Target, a DUF2188 domain-containing protein: MTNKRVVQQRDDGDWEVRKPGSDRASSVTPTQAEGIDRARDILANDGGGELQVRGKNGQIRAQDTIAPGNDPRSSKG

Starting nanobody, numbered sequentially along its chain: QLQLVESGGGLVQAGGSMRLSCAASRNILLIYMGWHRQAPGKQRELVAKIILDDADYADSVKGRFTISRDNTKNTVYLQMNSLKVEDTAVYYCAAGDYSNRWDYWGQGTQVTVSS

Predicted structure:
Amino acid sequence: MTNKRVVQQRDDGDWEVRKPGSDRASSVTPTQAEGIDRARDILANDGGGELQVRGKNGQIRAQDTIAPGNDPRSSKG
Amino acid sequence: QLQLVESGGGLVQAGGSMRLSCAASRNILLIYMGWHRQAPGKQRELVAKIILDDADYADSVKGRFTISRDNTKNTVYLQMNSLKVEDTAVYYCAAGDYSNRWDYWGQGTQVTVSS
């Protein structure tokens, strides 16, 4: 079973990180870049998995495997 | 391991334009790519960064510089327009998995803007 998170734009223009099949987003961010950062952290902490990133038009723009992580130093909040 | 090689620097007149290139040794699609610069006697500063569709710029270059990339060539560009003498610096290409963590650096390329 593949751990996966999808980064995609919401109707309001914010971005979300979502586990497929979940009723709720794992995170909501103002930008795609912040969504990617958040998704990478979630996947690394969750034992690794697949990161899929969609553009504003809903098309898949990138997909990559995230290794299980040490606690990476992330962006300042 | 990721290797970065900058090219395109040189001498340019104020008001002119120049394009820098940074070739990466592997796929950079979900990696932050950025341009930093360091003028003599100054601290290195972030100029522009990009990941996928999202780019951000330092206030001092906004509207004049554009970061872009060609994923088929694993290459990132910095288009510099309306150059000023103050833009004179060594420009470094950098990469990292997160927006403010730069793990890989190129050797740098000199940009000199003459009046």
């Amino acid at each position: 079973m593949t751990n996966k998170r999808v980064v995609q734009q919401r109707d309001d223009g914010d971005w979300e990180v979502r586990k497929p099949g979940s009723d709720r987003a794992s995170s909501v961010t103002p930008t795609q870049a912040e969504g990617i950062d958040r998704a990478r952290d979630i996947l690394a902490n969750d034992g690794g998995g697949e990161l899929q990133v969609r553009g504003k038009n809903g098309q898949i723009r990138a997909q990559d495997t995230i290794a299980p992580g040490n606690d990476p130093r992330s962006s300042k909040g | 391991q990721l290797q970065l090689v900058e090219s395109g620097g040189g001498l340019v007149q104020a008001g002119g334009s120049m394009r820098l290139s940074c070739a990466a040794s592997r796929n950079i699609l979900l990696i932050y790519m950025g341009w930093h610069r360091q003028a003599p006697g100054k601290q290195r500063e972030l100029v522009a960064k990009i990941i996928l569709d999202d780019a951000d710029y330092a206030d001092s270059v906004k509207g004049r510089f554009t970061i872009s990339r060609d994923n088929t060539k694993n290459t990132v560009y910095l288009q510099m327009n309306s150059l000023k003498v103050e833009d004179t610096a060594v420009y470094y290409c950098a990469a990292g998995d997160y927006s403010n963590r730069w793990d890989y650096w190129g050797q740098g390329t000199q940009v000199t803007v003459s009046s």

Every structure and outcome described here was computed, and none was measured.

The first variant changed the nanobody's leucine 29 to tryptophan in CDR1 and leucine 52 to threonine in CDR2. Both leucines had rested against target Ala62, and Leu52 also against target Gln32, Ile36, Val53 and Arg61. Predicted binding was reduced, leaving the starting design as the incumbent, or best so far. The variant could not be placed reliably on the target. Tryptophan may have been too bulky, or threonine too short for a largely nonpolar patch.

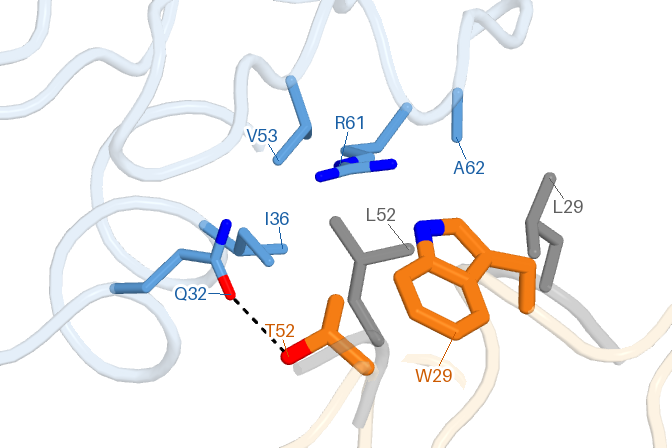
Leucine 29 to tryptophan and leucine 52 to threonine, with old side chains gray, new ones orange, and target Gln32, Ile36, Val53, Arg61 and Ala62 blue. Each close-up shows one of several predicted models, with close polar atoms joined by dashes; the text counts only contacts that most of the models share.

Next came tyrosine 32 to asparagine in CDR1, with serine 99 to glutamate in CDR3. Tyr32 had hydrogen-bonded to the target's Ala33 backbone and to Asp37, against which it also packed; Ser99 had only grazed Asp37. Predicted binding was improved, and both edits were carried forward. Asn32 hardly reached the target, while Glu99 formed a backbone hydrogen bond to target Asp37. That bond may have outweighed repulsion from target Glu34 and Asp37, though neither edit could be credited separately.

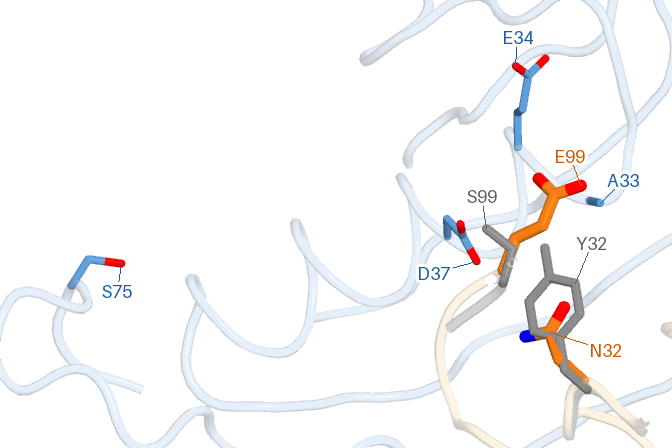
Tyrosine 32 to asparagine and serine 99 to glutamate, near target Ala33, Glu34 and Asp37.

On this new incumbent, tyrosine 98 to asparagine was combined with glutamate 99 to arginine. In CDR3, Tyr98 had lain against target Asp37, Arg40 and Asp41, hydrogen-bonding to the last, while Glu99 held its backbone bond to Asp37. The pair was predicted to weaken binding greatly, and no dependable pose emerged. Arginine would seem to suit these acidic surroundings, so loss of the aromatic ring was the likelier cause.

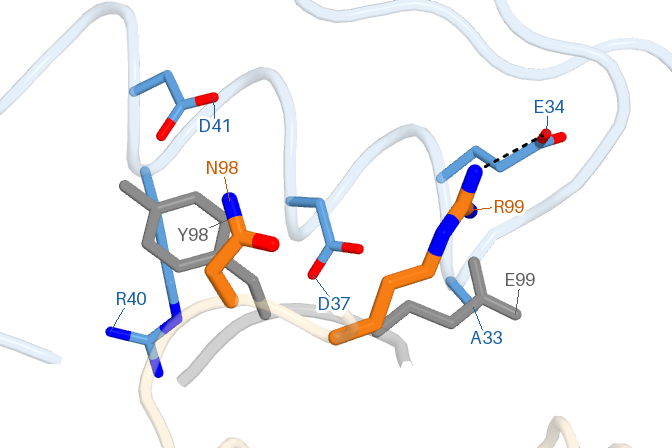
Tyrosine 98 to asparagine and glutamate 99 to arginine, with target Glu34, Asp37, Arg40 and Asp41.

A single CDR2 edit, isoleucine 51 to phenylalanine, replaced a side chain nestled against Ala33 and Ile36 on the target's helix. Predicted binding was sharply reduced. The variant had no trustworthy placement from which to read contacts, but a rigid ring may have needed more room than the helix surface allowed.

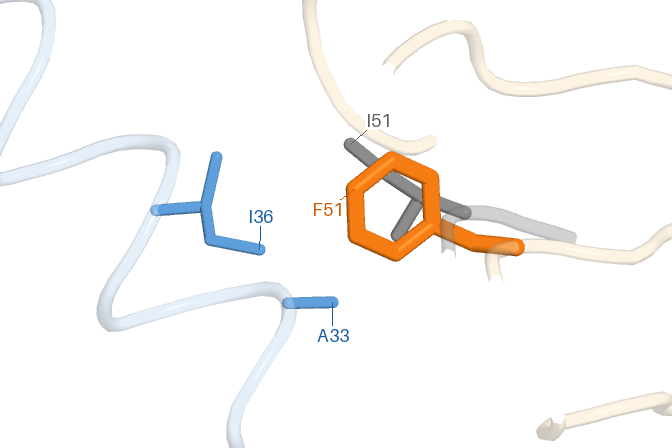
Isoleucine 51 to phenylalanine, beside target Ala33 and Ile36.

Isoleucine 51 to leucine altered the same contact with target Ala33 and Ile36, keeping the side chain's volume while moving its branch point. This too was predicted to weaken binding greatly, and the pose was again uncertain. Since both residues are hydrophobic and equally large, the position probably depended on the shape of isoleucine, which branches next to the backbone.

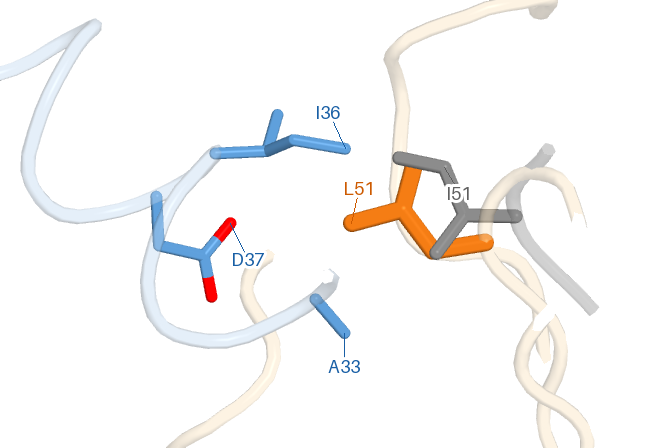
Isoleucine 51 to leucine, beside target Ala33, Ile36 and Asp37.

Two acidic side chains were then lengthened: aspartate 54 to glutamate in CDR2 and aspartate 97 to glutamate in CDR3. Asp54 had touched target Ala33 and hydrogen-bonded to its backbone; Asp97 had met target Arg40 through packing and a backbone hydrogen bond. Predicted binding was greatly reduced, with no reliable complex. A short aspartate is well suited to accepting backbone hydrogen bonds near the start of a helix, so extra length at position 54 was a plausible cause, though not an isolated one.

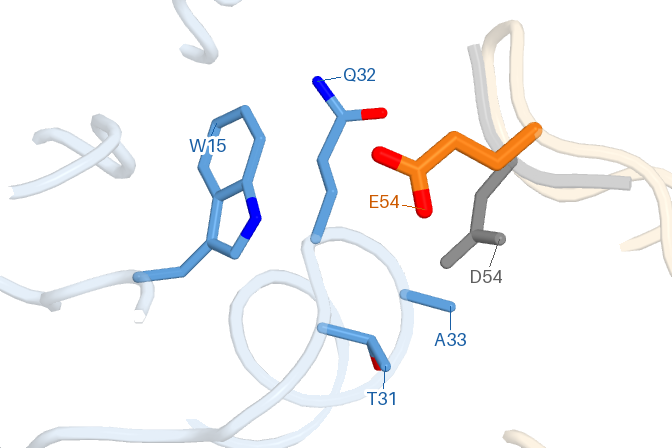
Aspartate 54 to glutamate, overlaid on the earlier design's pose, with target Trp15, Thr31, Gln32 and Ala33.

Aspartate 97 to phenylalanine put an aromatic ring in place of the acid lying against target Arg40. Predicted binding was essentially unchanged, and the incumbent stayed. Phe97 kept both the packing and the backbone hydrogen bond with Arg40, suggesting that this contact did not require a negative charge opposite the arginine.

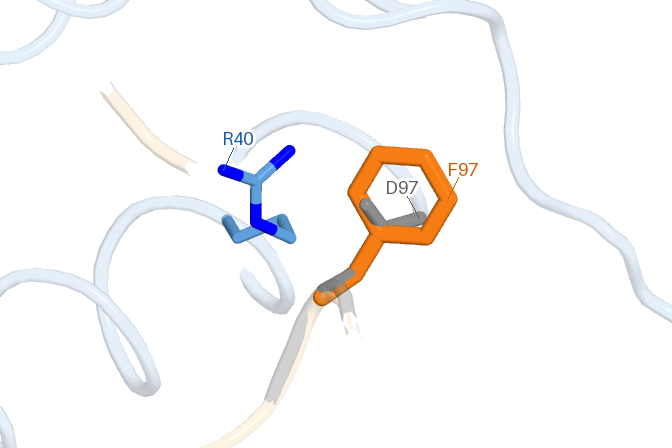
Aspartate 97 to phenylalanine, next to target Arg40.

Leucine 52 to asparagine changed the CDR2 residue that spanned the target's helix, at Gln32 and Ile36, and its strands, at Val53, Arg61 and Ala62. The edit was predicted to weaken binding severely. No convincing pose was found. Asparagine is near leucine in size, but its polar amide is costly to bury and probably suited this greasy patch poorly.

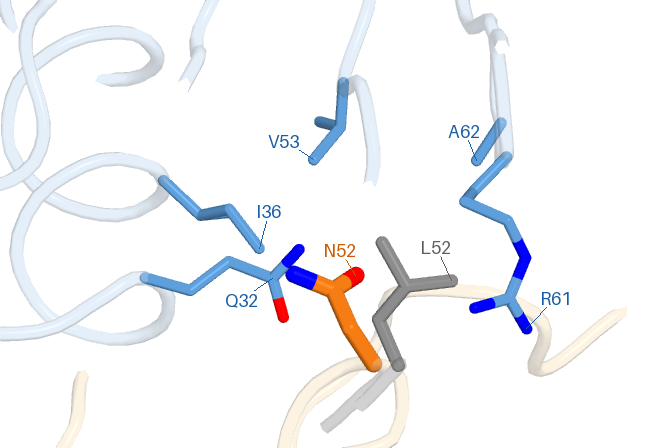
Leucine 52 to asparagine, overlaid on the earlier design's pose, among target Gln32, Ile36, Val53, Arg61 and Ala62.

Glutamate 99 to lysine reversed the charge of a residue that sat close to target Glu34 and Asp37 and made a backbone bond to the latter. Predicted binding was strongly reduced. Lys99 only brushed target Asp37 and Asp41, forming no salt bridge, and the backbone bond was gone. Apparently a complementary charge was of little use when the residue did not settle against the helix.

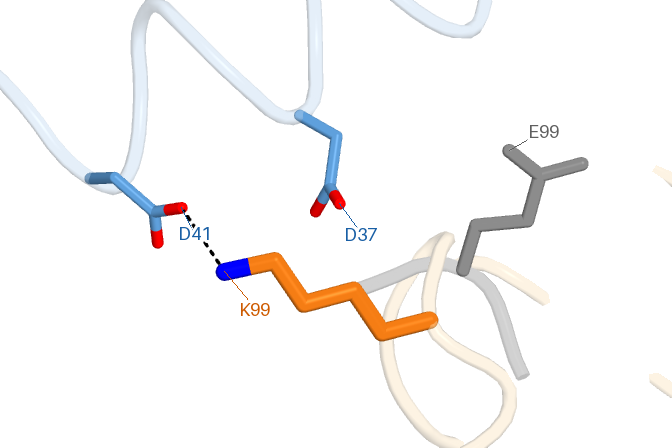
Glutamate 99 to lysine, with the old binder overlaid on the new pose, near target Asp37 and Asp41.

Another variant paired leucine 52 to threonine with aspartate 54 to leucine. Leu52 had bridged the target's helix and strands, and Asp54 had bonded to the backbone of target Ala33. Together the edits were predicted to weaken binding. Thr52 hydrogen-bonded to target Gln32 but packed only against Val53, while Leu54 leaned on target Gln32 without the bond to Ala33. The binder's Asp53 also lost its hydrogen bonds to Gln32. A new contact between binder Glu99 and target Ala33 seemingly could not offset the loosened CDR2.

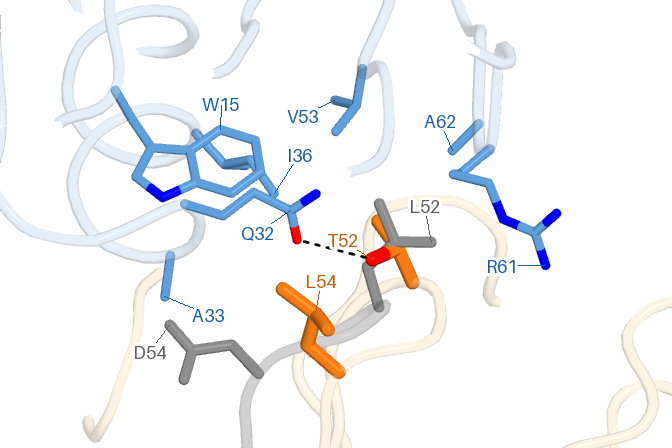
Leucine 52 to threonine and aspartate 54 to leucine, with target Gln32, Ala33, Ile36 and Val53.

Aspartate 53 to glutamine exchanged a CDR2 acid for a longer, neutral amide. Asp53 had formed a salt bridge with target Arg61 and held target Gln32 through packing and both backbone and side-chain hydrogen bonds. Predicted binding was greatly reduced, and the nanobody's placement became uncertain. Glutamine cannot form that salt bridge, and its length may also have upset the hydrogen bonds.

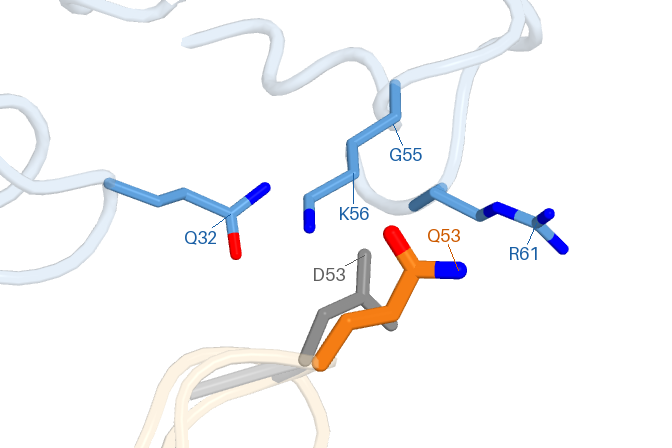
Aspartate 53 to glutamine, near target Gln32, Gly55, Lys56 and Arg61.

In CDR3, aspartate 97 to arginine came with glutamate 99 to tyrosine. The old residues had made backbone bonds to target Arg40 and Asp37, respectively. For this variant, predicted binding was reduced. Both bonds survived and Tyr99 packed against target Ala33, but Arg97 brought its positive charge close to target Arg40. That repulsion may have contributed, as may an imperfect fit of the tyrosine.

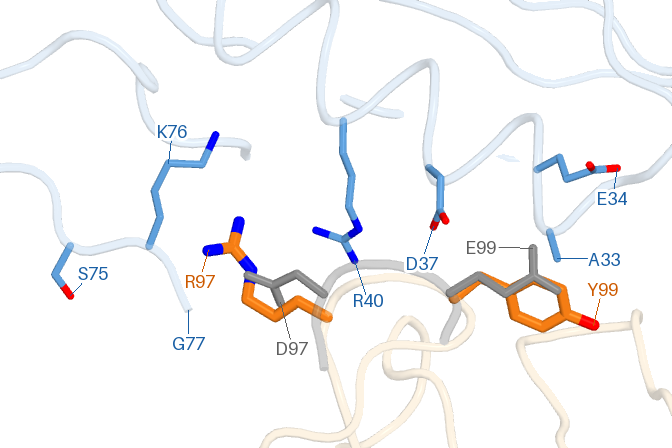
Aspartate 97 to arginine and glutamate 99 to tyrosine, with target Ala33, Glu34, Asp37 and Arg40.

Aspartate 53 to serine and tyrosine 98 to threonine put small hydroxyl side chains in two loops. Asp53 had engaged target Gln32 and Arg61, and Tyr98 had covered target Asp37, Arg40 and Asp41. The combination was predicted to weaken binding greatly and gave no credible pose. Losing the salt bridge, the broad aromatic surface or both could have accounted for this.

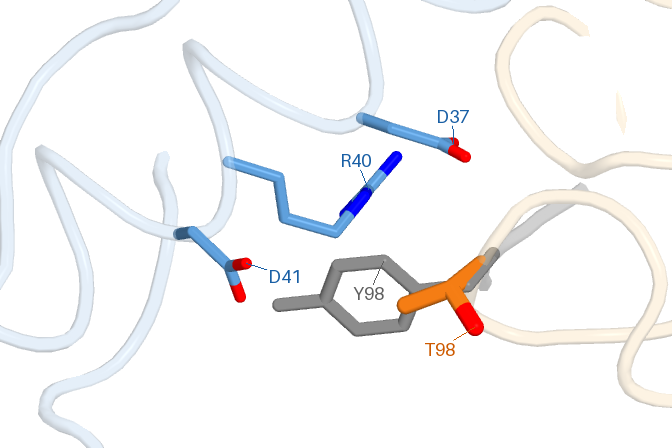
Tyrosine 98 to threonine, overlaid on the earlier design's pose, beside target Asp37, Arg40 and Asp41.

Aspartate 97 to lysine and glutamate 99 to arginine made two acidic positions basic, the first against target Arg40 and the second near target Glu34 and Asp37. Predicted binding was about unchanged, so neither edit was kept. Lys97 preserved the contacts with Arg40. Arg99 retained the backbone bond, packed along target Ala33, Glu34 and Asp37, and formed salt bridges with both acids. The added contacts did not explain the flat result, although exposed salt bridges often yield little because water competes for the charges.

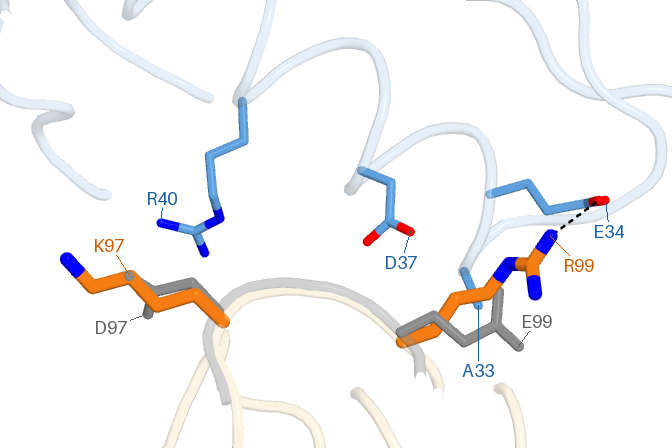
Aspartate 97 to lysine and glutamate 99 to arginine, with target Ala33, Glu34, Asp37 and Arg40.

The same positions next took hydrophobic residues, aspartate 97 to tryptophan and glutamate 99 to isoleucine, again replacing the acids beside target Arg40 and the Glu34 and Asp37 pair. These edits were predicted to strengthen binding, and the variant became the incumbent. Trp97 maintained the Arg40 contacts, Ile99 lay along target Ala33, Glu34 and Asp37 with its backbone bond intact, and binder Asp54 gained a hydrogen bond to the backbone of target Gln32. Trading charge repulsion for close packing at position 99 was a likely benefit, but tryptophan's share could not be separated.

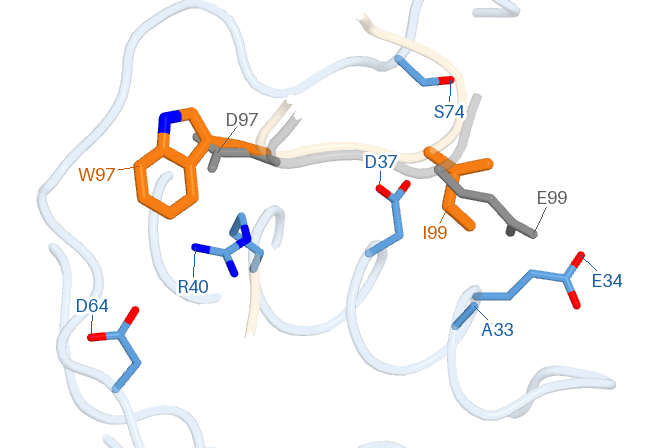
Aspartate 97 to tryptophan and glutamate 99 to isoleucine, with target Ala33, Glu34, Asp37 and Arg40.

Leucine 30 to lysine changed a CDR1 residue that sat among target Ile36, Leu51, Val53 and Ala62 and made a backbone bond to target Arg40. Predicted binding was sharply reduced, and the complex could not be modelled with confidence. The nonpolar cluster probably offered nothing to compensate for burying a charge.

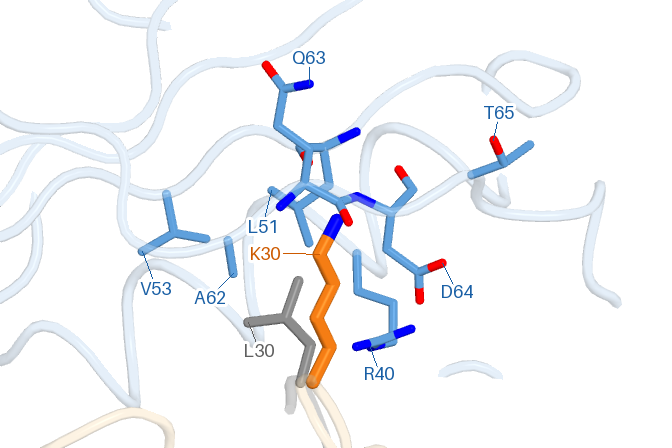
Leucine 30 to lysine, overlaid on the earlier design's pose, with target Arg40, Leu51, Val53 and Ala62.

Asparagine 32 to phenylalanine returned to a CDR1 position that, in the incumbent, made no consistent contact with the target. Predicted binding was improved, and the edit was carried forward. Phe32 packed against target Ala33, Ile36 and Asp37, although binder Tyr98 lost its contact with Asp37. The ring most likely covered helix surface that the short asparagine had left open.

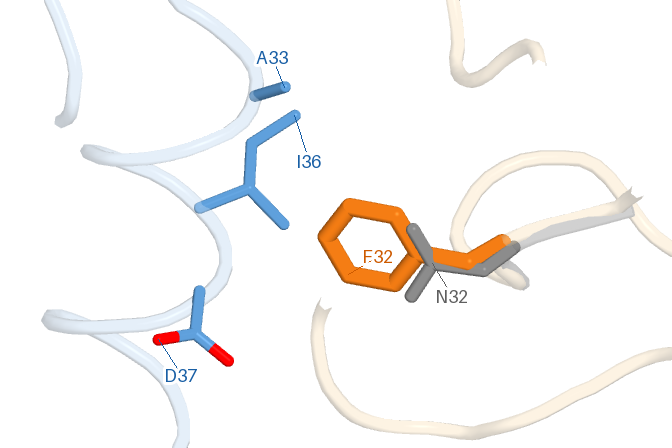
Asparagine 32 to phenylalanine, beside target Ala33, Ile36 and Asp37.

Aspartate 103 to asparagine neutralized a CDR3 residue that just skimmed Ser74 in a target loop. Predicted binding was effectively unchanged, and the incumbent was retained. Asn103 made only glancing contact with target Ser74 and Lys76, and binder Tyr98 no longer packed against target Pro72. Position 103 seemed too peripheral for its charge to matter much.

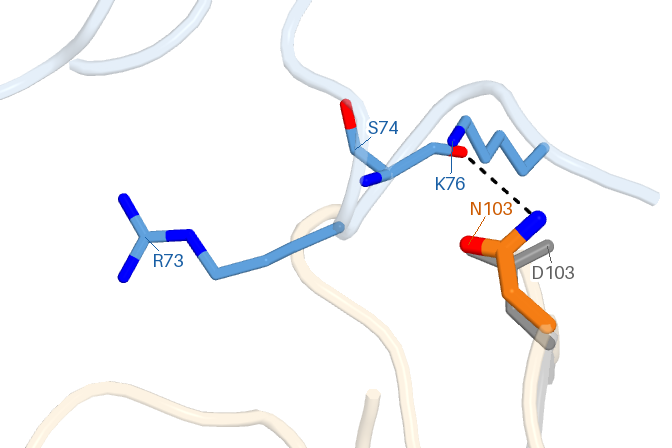
Aspartate 103 to asparagine, near target Arg73, Ser74 and Lys76.

The best design overall differed from the start by tyrosine 32 to phenylalanine, aspartate 97 to tryptophan and serine 99 to isoleucine. Its predicted binding was greatly improved over the start, and its interface was modelled with confidence.

Final sequence: QLQLVESGGGLVQAGGSMRLSCAASRNILLIFMGWHRQAPGKQRELVAKIILDDADYADSVKGRFTISRDNTKNTVYLQMNSLKVEDTAVYYCAAGWYINRWDYWGQGTQVTVSS

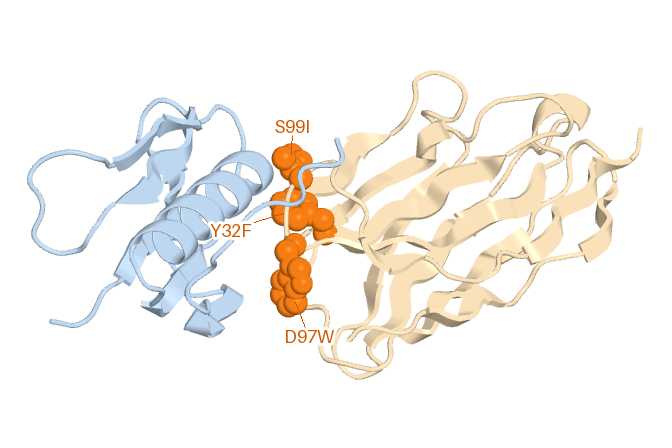
The whole final complex, with the target pale blue, the binder pale orange and side chains that differ from the start as orange spheres.

For this target, the predictions favored a hydrophobic binder surface edged with precise polar contacts. Binder Leu30 and Leu52 covered the target's strands around Val53 and Ala62, with Leu29 alongside, while binder Ile51 and Phe32 covered the helix at Ala33 and Ile36. Short acids suited CDR2: Asp53 for target Gln32 and Arg61, and probably Asp54, edited only in pairs, for the backbone of target Ala33.

In CDR3, the predictions favored keeping the backbone bonds from position 97 to target Arg40 and from position 99 to target Asp37. Position 97 accepted varied side chains, and the best pairing was Trp97 with Ile99. An aromatic at 98, against target Arg40, Asp41 and Pro72, appeared worth keeping, though it too was edited only in pairs. Binder Arg101 reached target Arg73 and Ser74 but was never varied. The predictions argued against charged or polar replacements for Leu30 and Leu52, reshaping Ile51, neutralizing Asp53, and choosing a residue at 99 for its positive charge alone.